# A nanobody interface with a Rhodococcus YbaB/EbfC family protein

The starting design is a nanobody (VHH) modelled against the strands and adjoining loops of its target, a YbaB/EbfC family DNA-binding protein from Rhodococcus.

Target sequence: MLEDVMAGLGEVTAEAMSVDGRVWVQVDGGGGMIALHLAESACRLEAAELSAAILATAHEAARIAARKRDRLLSDLRESFR

Starting nanobody: EVQLVESGGGLVQPGRSLTLSCAASGFTISNYPTGWYRQAPGKQRELVAAIYRGNTIYADSVKGRFTISRDNAKNSIYLQMNSLRPEDTALYYCARARPTGDVALQLVWGQGTQVTVSS

Modelled complex:
């Protein structure tokens, strides 16, 4: 039980894509970026615009990862009832 | 019922080509980000290619070799895989994501189609 939850926490990843489909980000359970992929059309964005899109997408993915982690921890608490 | 059905996997030799197909039902494929993911034994699932609106995204490891396409009339996406390598061996999944800023995690997955690249 505890070992299974700890393994599940170690496997948490989350992904997000920008609303225009140009930026895709994957993060680990702590919100650290582990993959970034850009559409070729992203090169047409100004640097500040691209930077903002990457940051927003990474924050989105990190929010998803946090919810997955919290769900696993909630499941662990339920198992000790 | 929303479904994604992959086909076209198989055993091929290095350097050969293969085309994967994914037929969507229960939703209009052009309204959603859709793409291909793969998972090799003991590895995390990774993006291979995605298509949404007028944009395509590829993992660095497949750029120049793989091409994603969408046929809206057939409600399908495809993955053309050229110059296949042993490290491309994986279970390939078709997937749909939500097209909103909502961080809800409802990716819809197919059952996968196995691609094995071996001598």
């Amino acid at each position: 039980m505890l070992e299974d939850v700890m393994a599940g926490l170690g496997e948490v990843t989350a992904e997000a894509m920008s609303v225009d489909g140009r930026v895709w980000v994957q993060v680990d359970g702590g919100g650290g970026m582990i993959a970034l992929h850009l559409a070729e059309s992203a090169c047409r964005l100004e640097a500040a615009e691209l930077s903002a899109a990457i940051l927003a997408t990474a924050h989105e993915a990190a929010r998803i990862a946090a919810r997955k982690r919290d769900r696993l921890l909630s499941d662990l608490r339920e198992s000790f009832r | 019922e929303v479904q994604l059905v992959e086909s076209g996997g198989g055993l091929v030799q290095p350097g050969r080509s293969l085309t994967l197909s994914c037929a969507a039902s229960g939703f209009t494929i052009s309204n959603y980000p859709t793409g291909w993911y793969r998972q090799a034994p003991g590895k995390q699932r990774e993006l291979v290619a995605a298509i949404y609106r007028g944009n395509t995204i590829y993992a660095d490891s497949v750029k120049g070799r793989f091409t994603i396409s969408r046929d809206n009339a057939k409600n399908s996406i495809y993955l053309q895989m050229n110059s296949l390598r042993p490290e491309d061996t994986a279970l390939y999944y078709c997937a749909r994501a939500r097209p909103t800023g909502d961080v809800a995690l409802q990716l819809v997955w197919g059952q996968g189609t196995q691609v094995t690249v071996s001598s």

Numbering is sequential along each chain and follows no antibody scheme. Binder framework residues Tyr37 and Leu47 meet target Trp24, while binder Pro33 and Tyr52 rest against target Met17. From CDR2, Asn55 and Ile57 cover the target's Asp20–Trp24 stretch, and from CDR3, Leu105 reaches target Lys68.

All structures and outcomes come from comparing predicted complexes, and none is measured. Each mutant is compared with its parent, the best design so far.

## CDR2 and the middle of CDR3

The first mutant combines N55D, T100I and L105T. Binder Asn55 hydrogen-bonds to target Ser41 and the Asp20 backbone, while Thr100 grazes target Glu60 and Leu105 lies against target Lys68. Predicted affinity after these replacements is reduced, and the parent stays. No reliable pose emerges, and their effects cannot be separated.

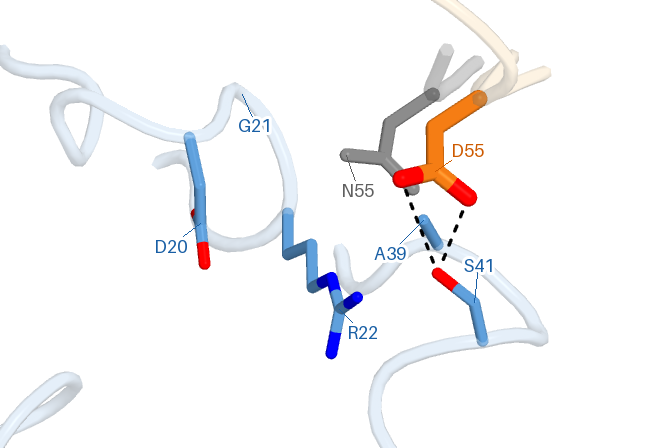
N55D beside target Asp20, Gly21 and Ser41, with the old side chain gray, the new one orange and target residues blue. Throughout, dashed lines are the polar contacts of just the one model drawn; the discussion ignores those that don't recur across predictions.

N55S alone changes the same hydrogen-bonding residue, which also touches target Gly21. It is predicted to weaken binding. The pose is uncertain, but serine may be too short to reach target Ser41.

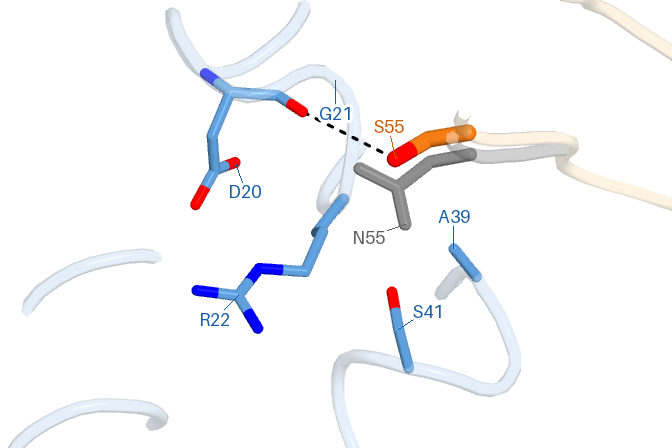
N55S beside target Asp20, Gly21 and Ser41.

V103Y replaces a CDR3 valine that brushes target Glu60 and Arg67. The mutant's predicted engagement fades sharply. It cannot be placed with confidence, though the ring is plausibly too bulky here.

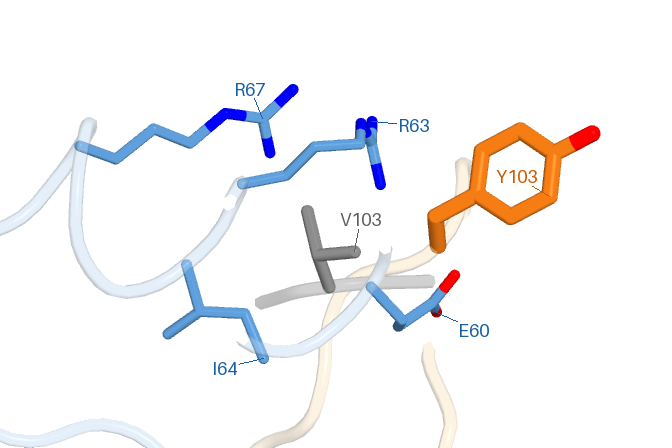
V103Y laid onto the parent's pose, near target Glu60, Ile64 and Arg67.

V103T swaps one methyl of that lightly contacting valine for a hydroxyl. The computed effect is a large impairment, again without a dependable pose. Because size hardly changes, the result suggests a need for nonpolar character.

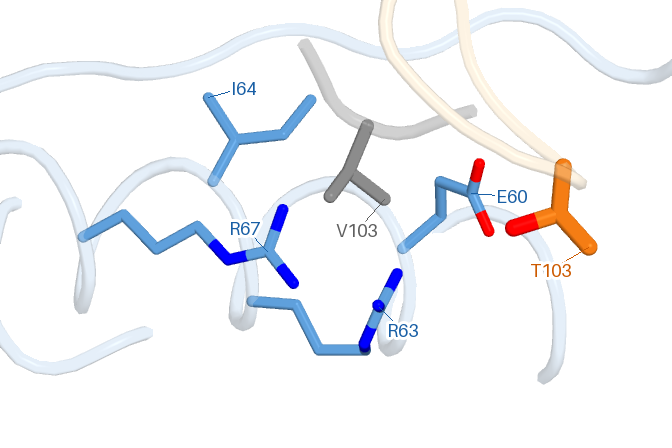
V103T laid onto the parent's pose, near target Glu60, Ile64 and Arg67.

I57T, G101N and V103R come together. Binder Ile57 nestles among target Arg22, Val23, Trp24, His37 and Ala39, while Gly101 and Val103 skim target Glu60. Expected affinity is greatly reduced, and the starting design remains the parent. The pose is unresolved; making either aliphatic side chain polar could contribute.

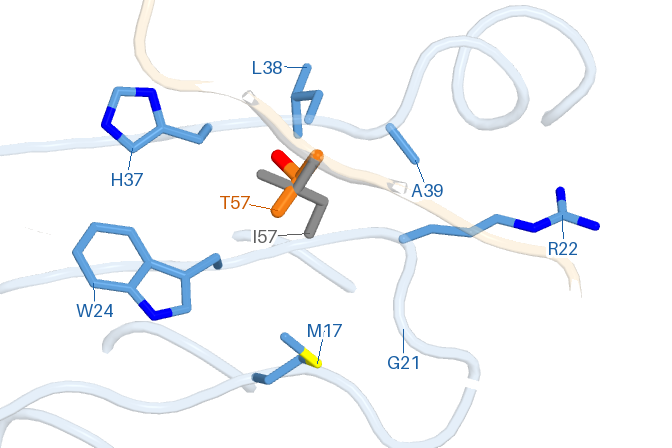
I57T laid onto the parent's pose, among target Arg22, Trp24, His37 and Ala39.

A50T enlarges a CDR2 alanine that only just reaches target Met17. It greatly strengthens predicted binding, and this mutant becomes the parent. Thr50 sits against Met17, so the branched side chain probably fills space that alanine leaves beside the methionine.

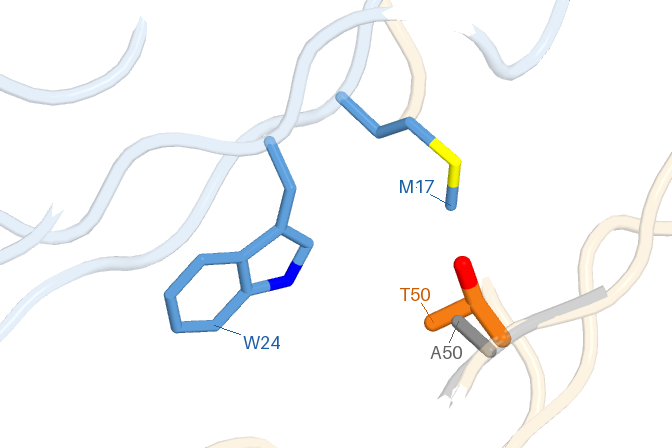
A50T beside target Met17 and Trp24.

## CDR3 and the Glu15–Met17 strand

D102I replaces a binder aspartate in faint contact with target Val19. Modelled engagement fades, and the parent is kept. Ile102 meets target Glu60, binder Val103 gains a backbone hydrogen bond with target Met17, and binder Leu105 contacts target Glu15 and Trp24. These gains do not explain the decline.

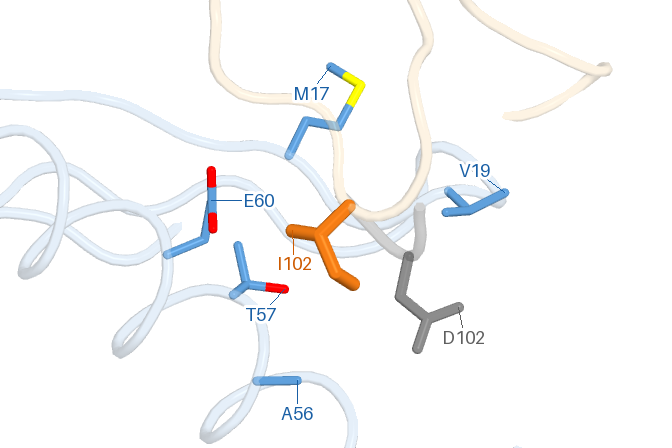
D102I near target Met17, Val19 and Glu60.

V103S alters a valine that, in this parent, leans on target Met17. The prediction is a large impairment. Ser103 only grazes target Ser18, Val19 and Ala56, consistent with a small polar group failing to supply valine's hydrophobic contact.

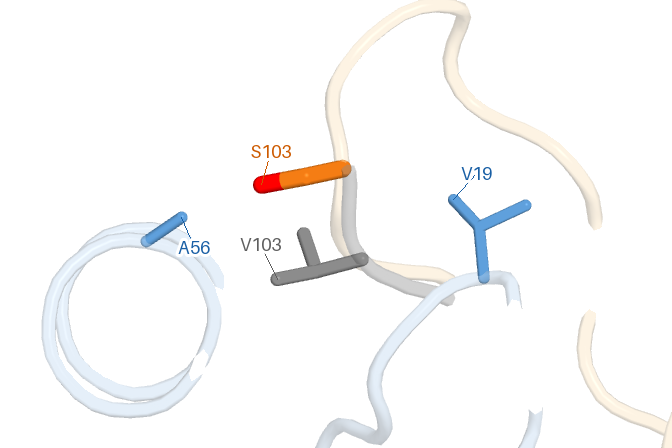
V103S near target Val19 and Ala56, with the parent laid onto the new pose.

Q106F replaces a CDR3 glutamine that has no persistent partner on the target. Predicted affinity is improved, and the replacement joins A50T in the parent. Phe106 lies against target Glu15, Met17 and Trp24, and its backbone hydrogen-bonds to that of Glu15. Binder Tyr37, Gln44 and Leu105 gain contacts with target Glu15, Thr13 and Glu60, respectively. The ring probably covers nonpolar surface and steadies CDR3 along the strand.

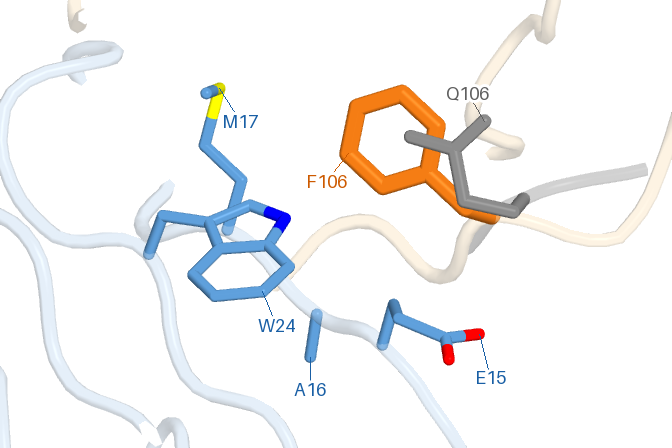
Q106F beside target Glu15, Met17 and Trp24.

The next mutant carries R53K, V103I and A104V. Binder Arg53 brushes target Val19 and Asp20, Val103 rests on target Thr57 and Glu60, and Ala104 pairs with the backbone of target Met17. The combination greatly weakens predicted binding. Lys53 bonds to the target's Val19 backbone, Ile103 retains Glu60, and Val104 adds packing against Met17, but binder Tyr37 and Phe106 lose target Glu15. That loss may matter, though no single replacement can be blamed.

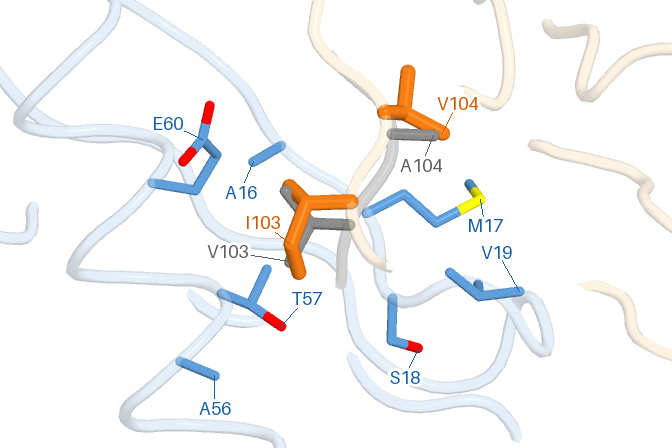
V103I and A104V near target Met17, Val19, Thr57 and Glu60.

F106E puts a carboxylate in place of the ring covering target Glu15, Met17 and Trp24. Engagement is expected to fade. Glu106 finds no lasting contact, and the neighbouring contacts gained with phenylalanine disappear. Lost hydrophobic surface is a likely cause, perhaps with repulsion from Glu15.

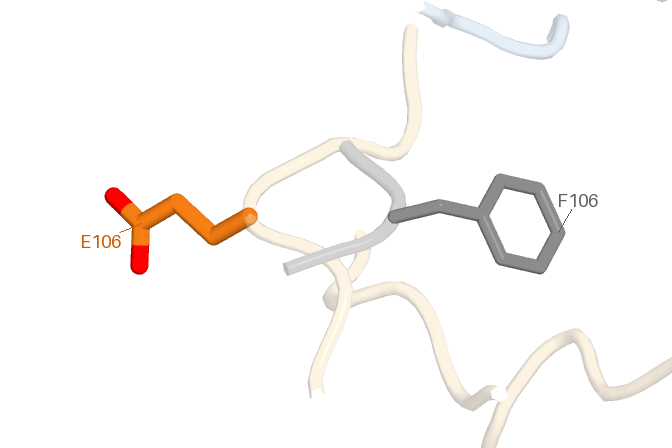
F106E with the parent laid onto the new pose and no target residue near enough to draw.

## Contacts around the Val19–Arg22 loop and adjoining strands

R53L, I57E and D102V are combined. Binder Arg53 and Asp102 lightly touch target Val19, while Ile57 contacts target Arg22, Val23 and His37–Ala39. The computed effect is a severe impairment. Val102 gains a backbone bond with Val19, but Leu53 has no stable partner and Glu57 keeps only Ala39. Binder Asn55 loses its hydrogen bonds, and Tyr52 leaves target Gly21. A charge in the isoleucine's site may dislodge CDR2, although this mutant does not isolate it.

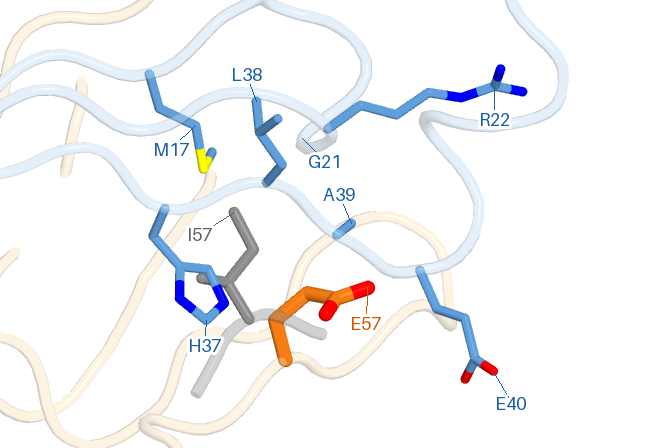
I57E among target Arg22, His37, Leu38 and Ala39.

V103I, now alone, extends the valine lying on target Thr57 and Glu60. Predicted affinity is essentially unchanged, so the parent stays. Ile103 adds target Ala56, while binder Ile57 loses target Arg22 and Val23. The site appears to tolerate a slightly larger aliphatic group.

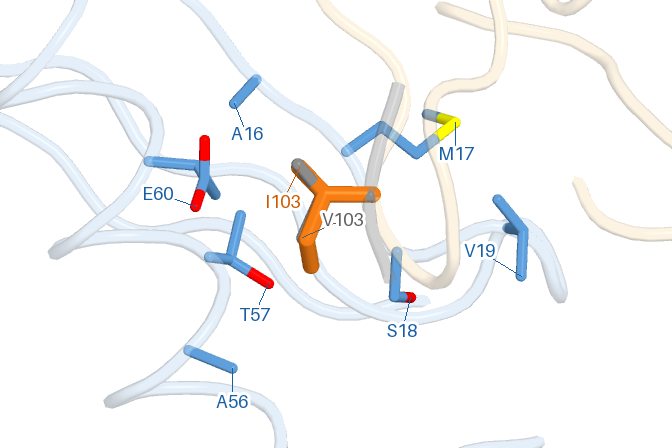
V103I beside target Ala56, Thr57 and Glu60.

F106V substitutes a smaller hydrophobic group for the ring on target Glu15, Met17 and Trp24. It greatly weakens modelled binding. Val106 scarcely reaches Glu15, and binder Tyr37 and Gln44 lose target Glu15 and Thr13. Hydrophobicity alone seems insufficient without the ring's reach and flat face.

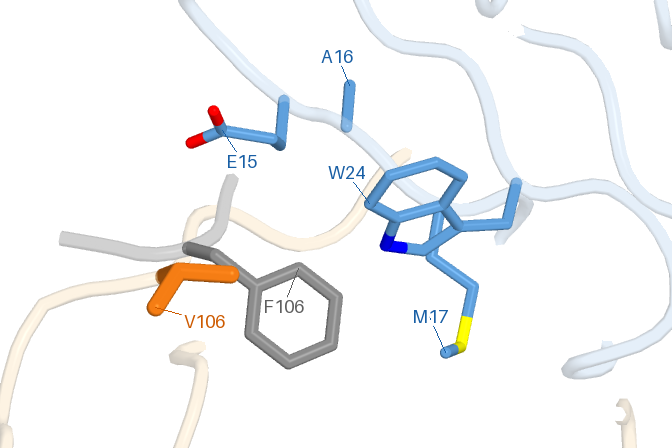
F106V near target Glu15, Met17 and Trp24.

N55H replaces the asparagine that bonds to target Asp20 and Ser41 and touches Gly21 and Ala39. Predicted engagement remains about steady, and the parent keeps asparagine. His55 loses the Asp20 bond but preserves the one to Ser41 and leans on target Arg22, which may compensate.

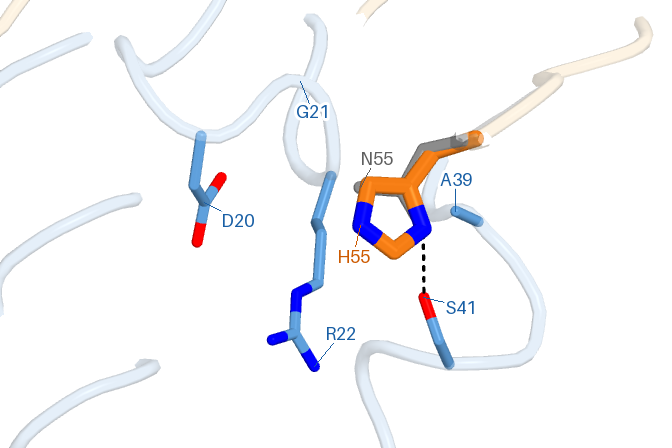
N55H beside target Asp20, Arg22 and Ser41.

D102E lengthens the acidic side chain that skims target Val19. The prediction is a probable wash, and the replacement is not carried forward. Glu102 forms a backbone hydrogen bond with Val19, to no evident benefit. Alongside D102I, this suggests that a polar or acidic residue suits the position.

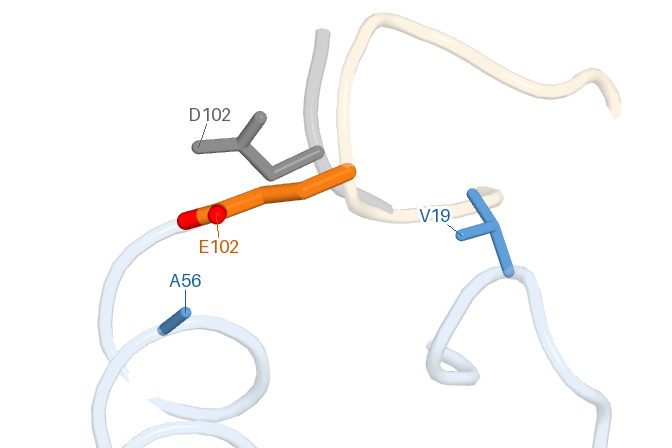
D102E near target Val19 and Ala56.

T100V, A104W and L105V change CDR3 together. Binder Thr100 has no regular contact, Ala104 pairs with the target's Met17 backbone, and Leu105 rests on target Glu60 and Ile64. Predicted affinity is improved, and all three enter the parent. Trp104 keeps the pairing, covers target Met17 and Val19, and hydrogen-bonds to the Val19 backbone, while both new valines touch the target only lightly. Binder Tyr52 gains target Asp20, and Gln44 loses target Thr13. The indole may contribute, but this mutant cannot apportion the gain.

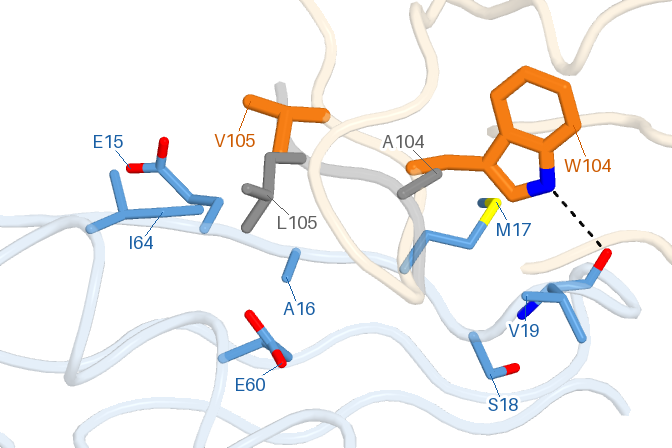
A104W and L105V near target Glu15, Met17, Val19 and Ile64.

W104V changes only the tryptophan spanning target Met17 and Val19. It weakens predicted binding. Val104 keeps the Met17 backbone bond and packing but loses Val19, and binder Tyr52 loses target Asp20. This supports a role for the indole's longer reach toward the loop.

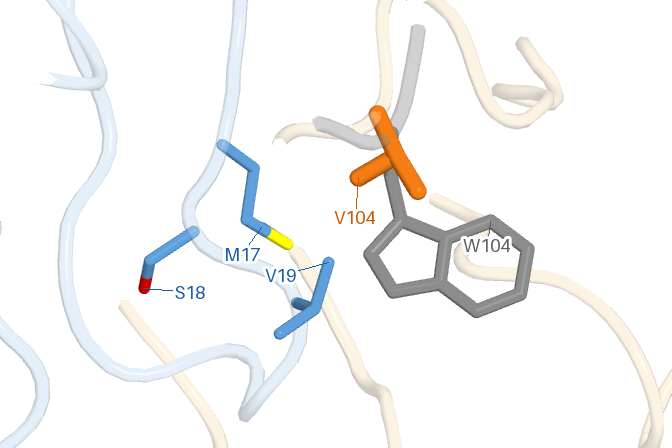
W104V beside target Met17, Ser18 and Val19.

Y52E, I57F and W104L are made together. Binder Tyr52 lies on target Asp20 and Gly21, Ile57 occupies its site beside target Trp24 and His37, and Trp104 spans target Met17 and Val19. Expected engagement fades sharply, and the parent stands. Glu52 merely brushes Val19, Phe57 contacts only Gly21, and binder Asn55 loses its hydrogen bonds. Leu104 keeps the packing but not the Val19 bond. Disruption of CDR2 is a plausible cause, with individual effects unresolved.

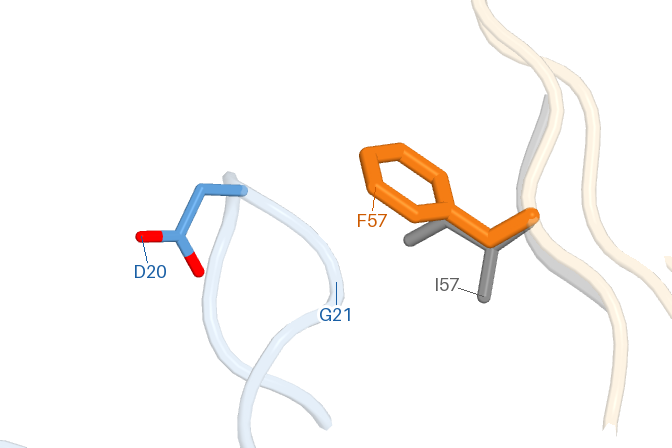
I57F near target Asp20 and Gly21, with the parent laid onto the new pose.

## The whole interface

The best design carries A50T, T100V, A104W, L105V and Q106F. It is predicted to bind far better than the starting design, with a confidently modelled interface.

Final nanobody: EVQLVESGGGLVQPGRSLTLSCAASGFTISNYPTGWYRQAPGKQRELVATIYRGNTIYADSVKGRFTISRDNAKNSIYLQMNSLRPEDTALYYCARARPVGDVWVFLVWGQGTQVTVSS

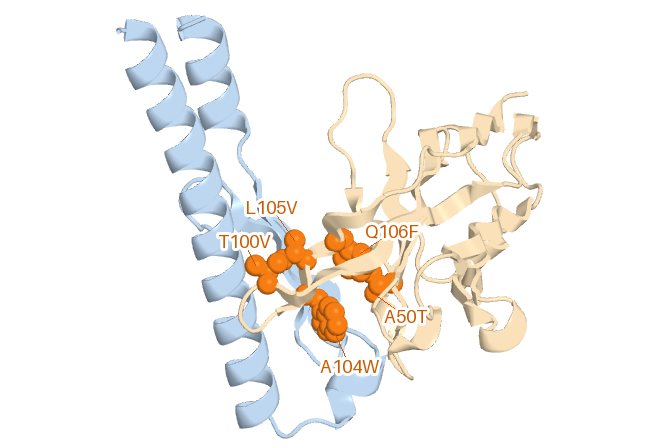
The final complex, with the target pale blue, the binder pale orange and side chains that differ from the start as orange spheres.

The predictions favor a binder that surrounds target Met17. Threonine at binder position 50 and phenylalanine at 106 each help as single replacements, and tryptophan at 104, which also reaches target Val19, does better than valine. Position 103 is best kept compact and aliphatic, as valine or isoleucine. Position 55 suits a polar side chain able to reach target Ser41, such as asparagine or histidine, and position 102 accepts either acidic residue. Binder Tyr37, Leu47 and Ile57 cover the area around target Trp24, and Tyr52 meets the adjoining loop, although the framework is untested and positions 52 and 57 change only in combinations.

The predictions disfavor serine at 55, isoleucine at 102, small polar residues or tyrosine at 103, and glutamate or valine at 106. They also disfavor combinations that pull CDR2 off the target's Asp20 loop, even when a new backbone hydrogen bond appears elsewhere.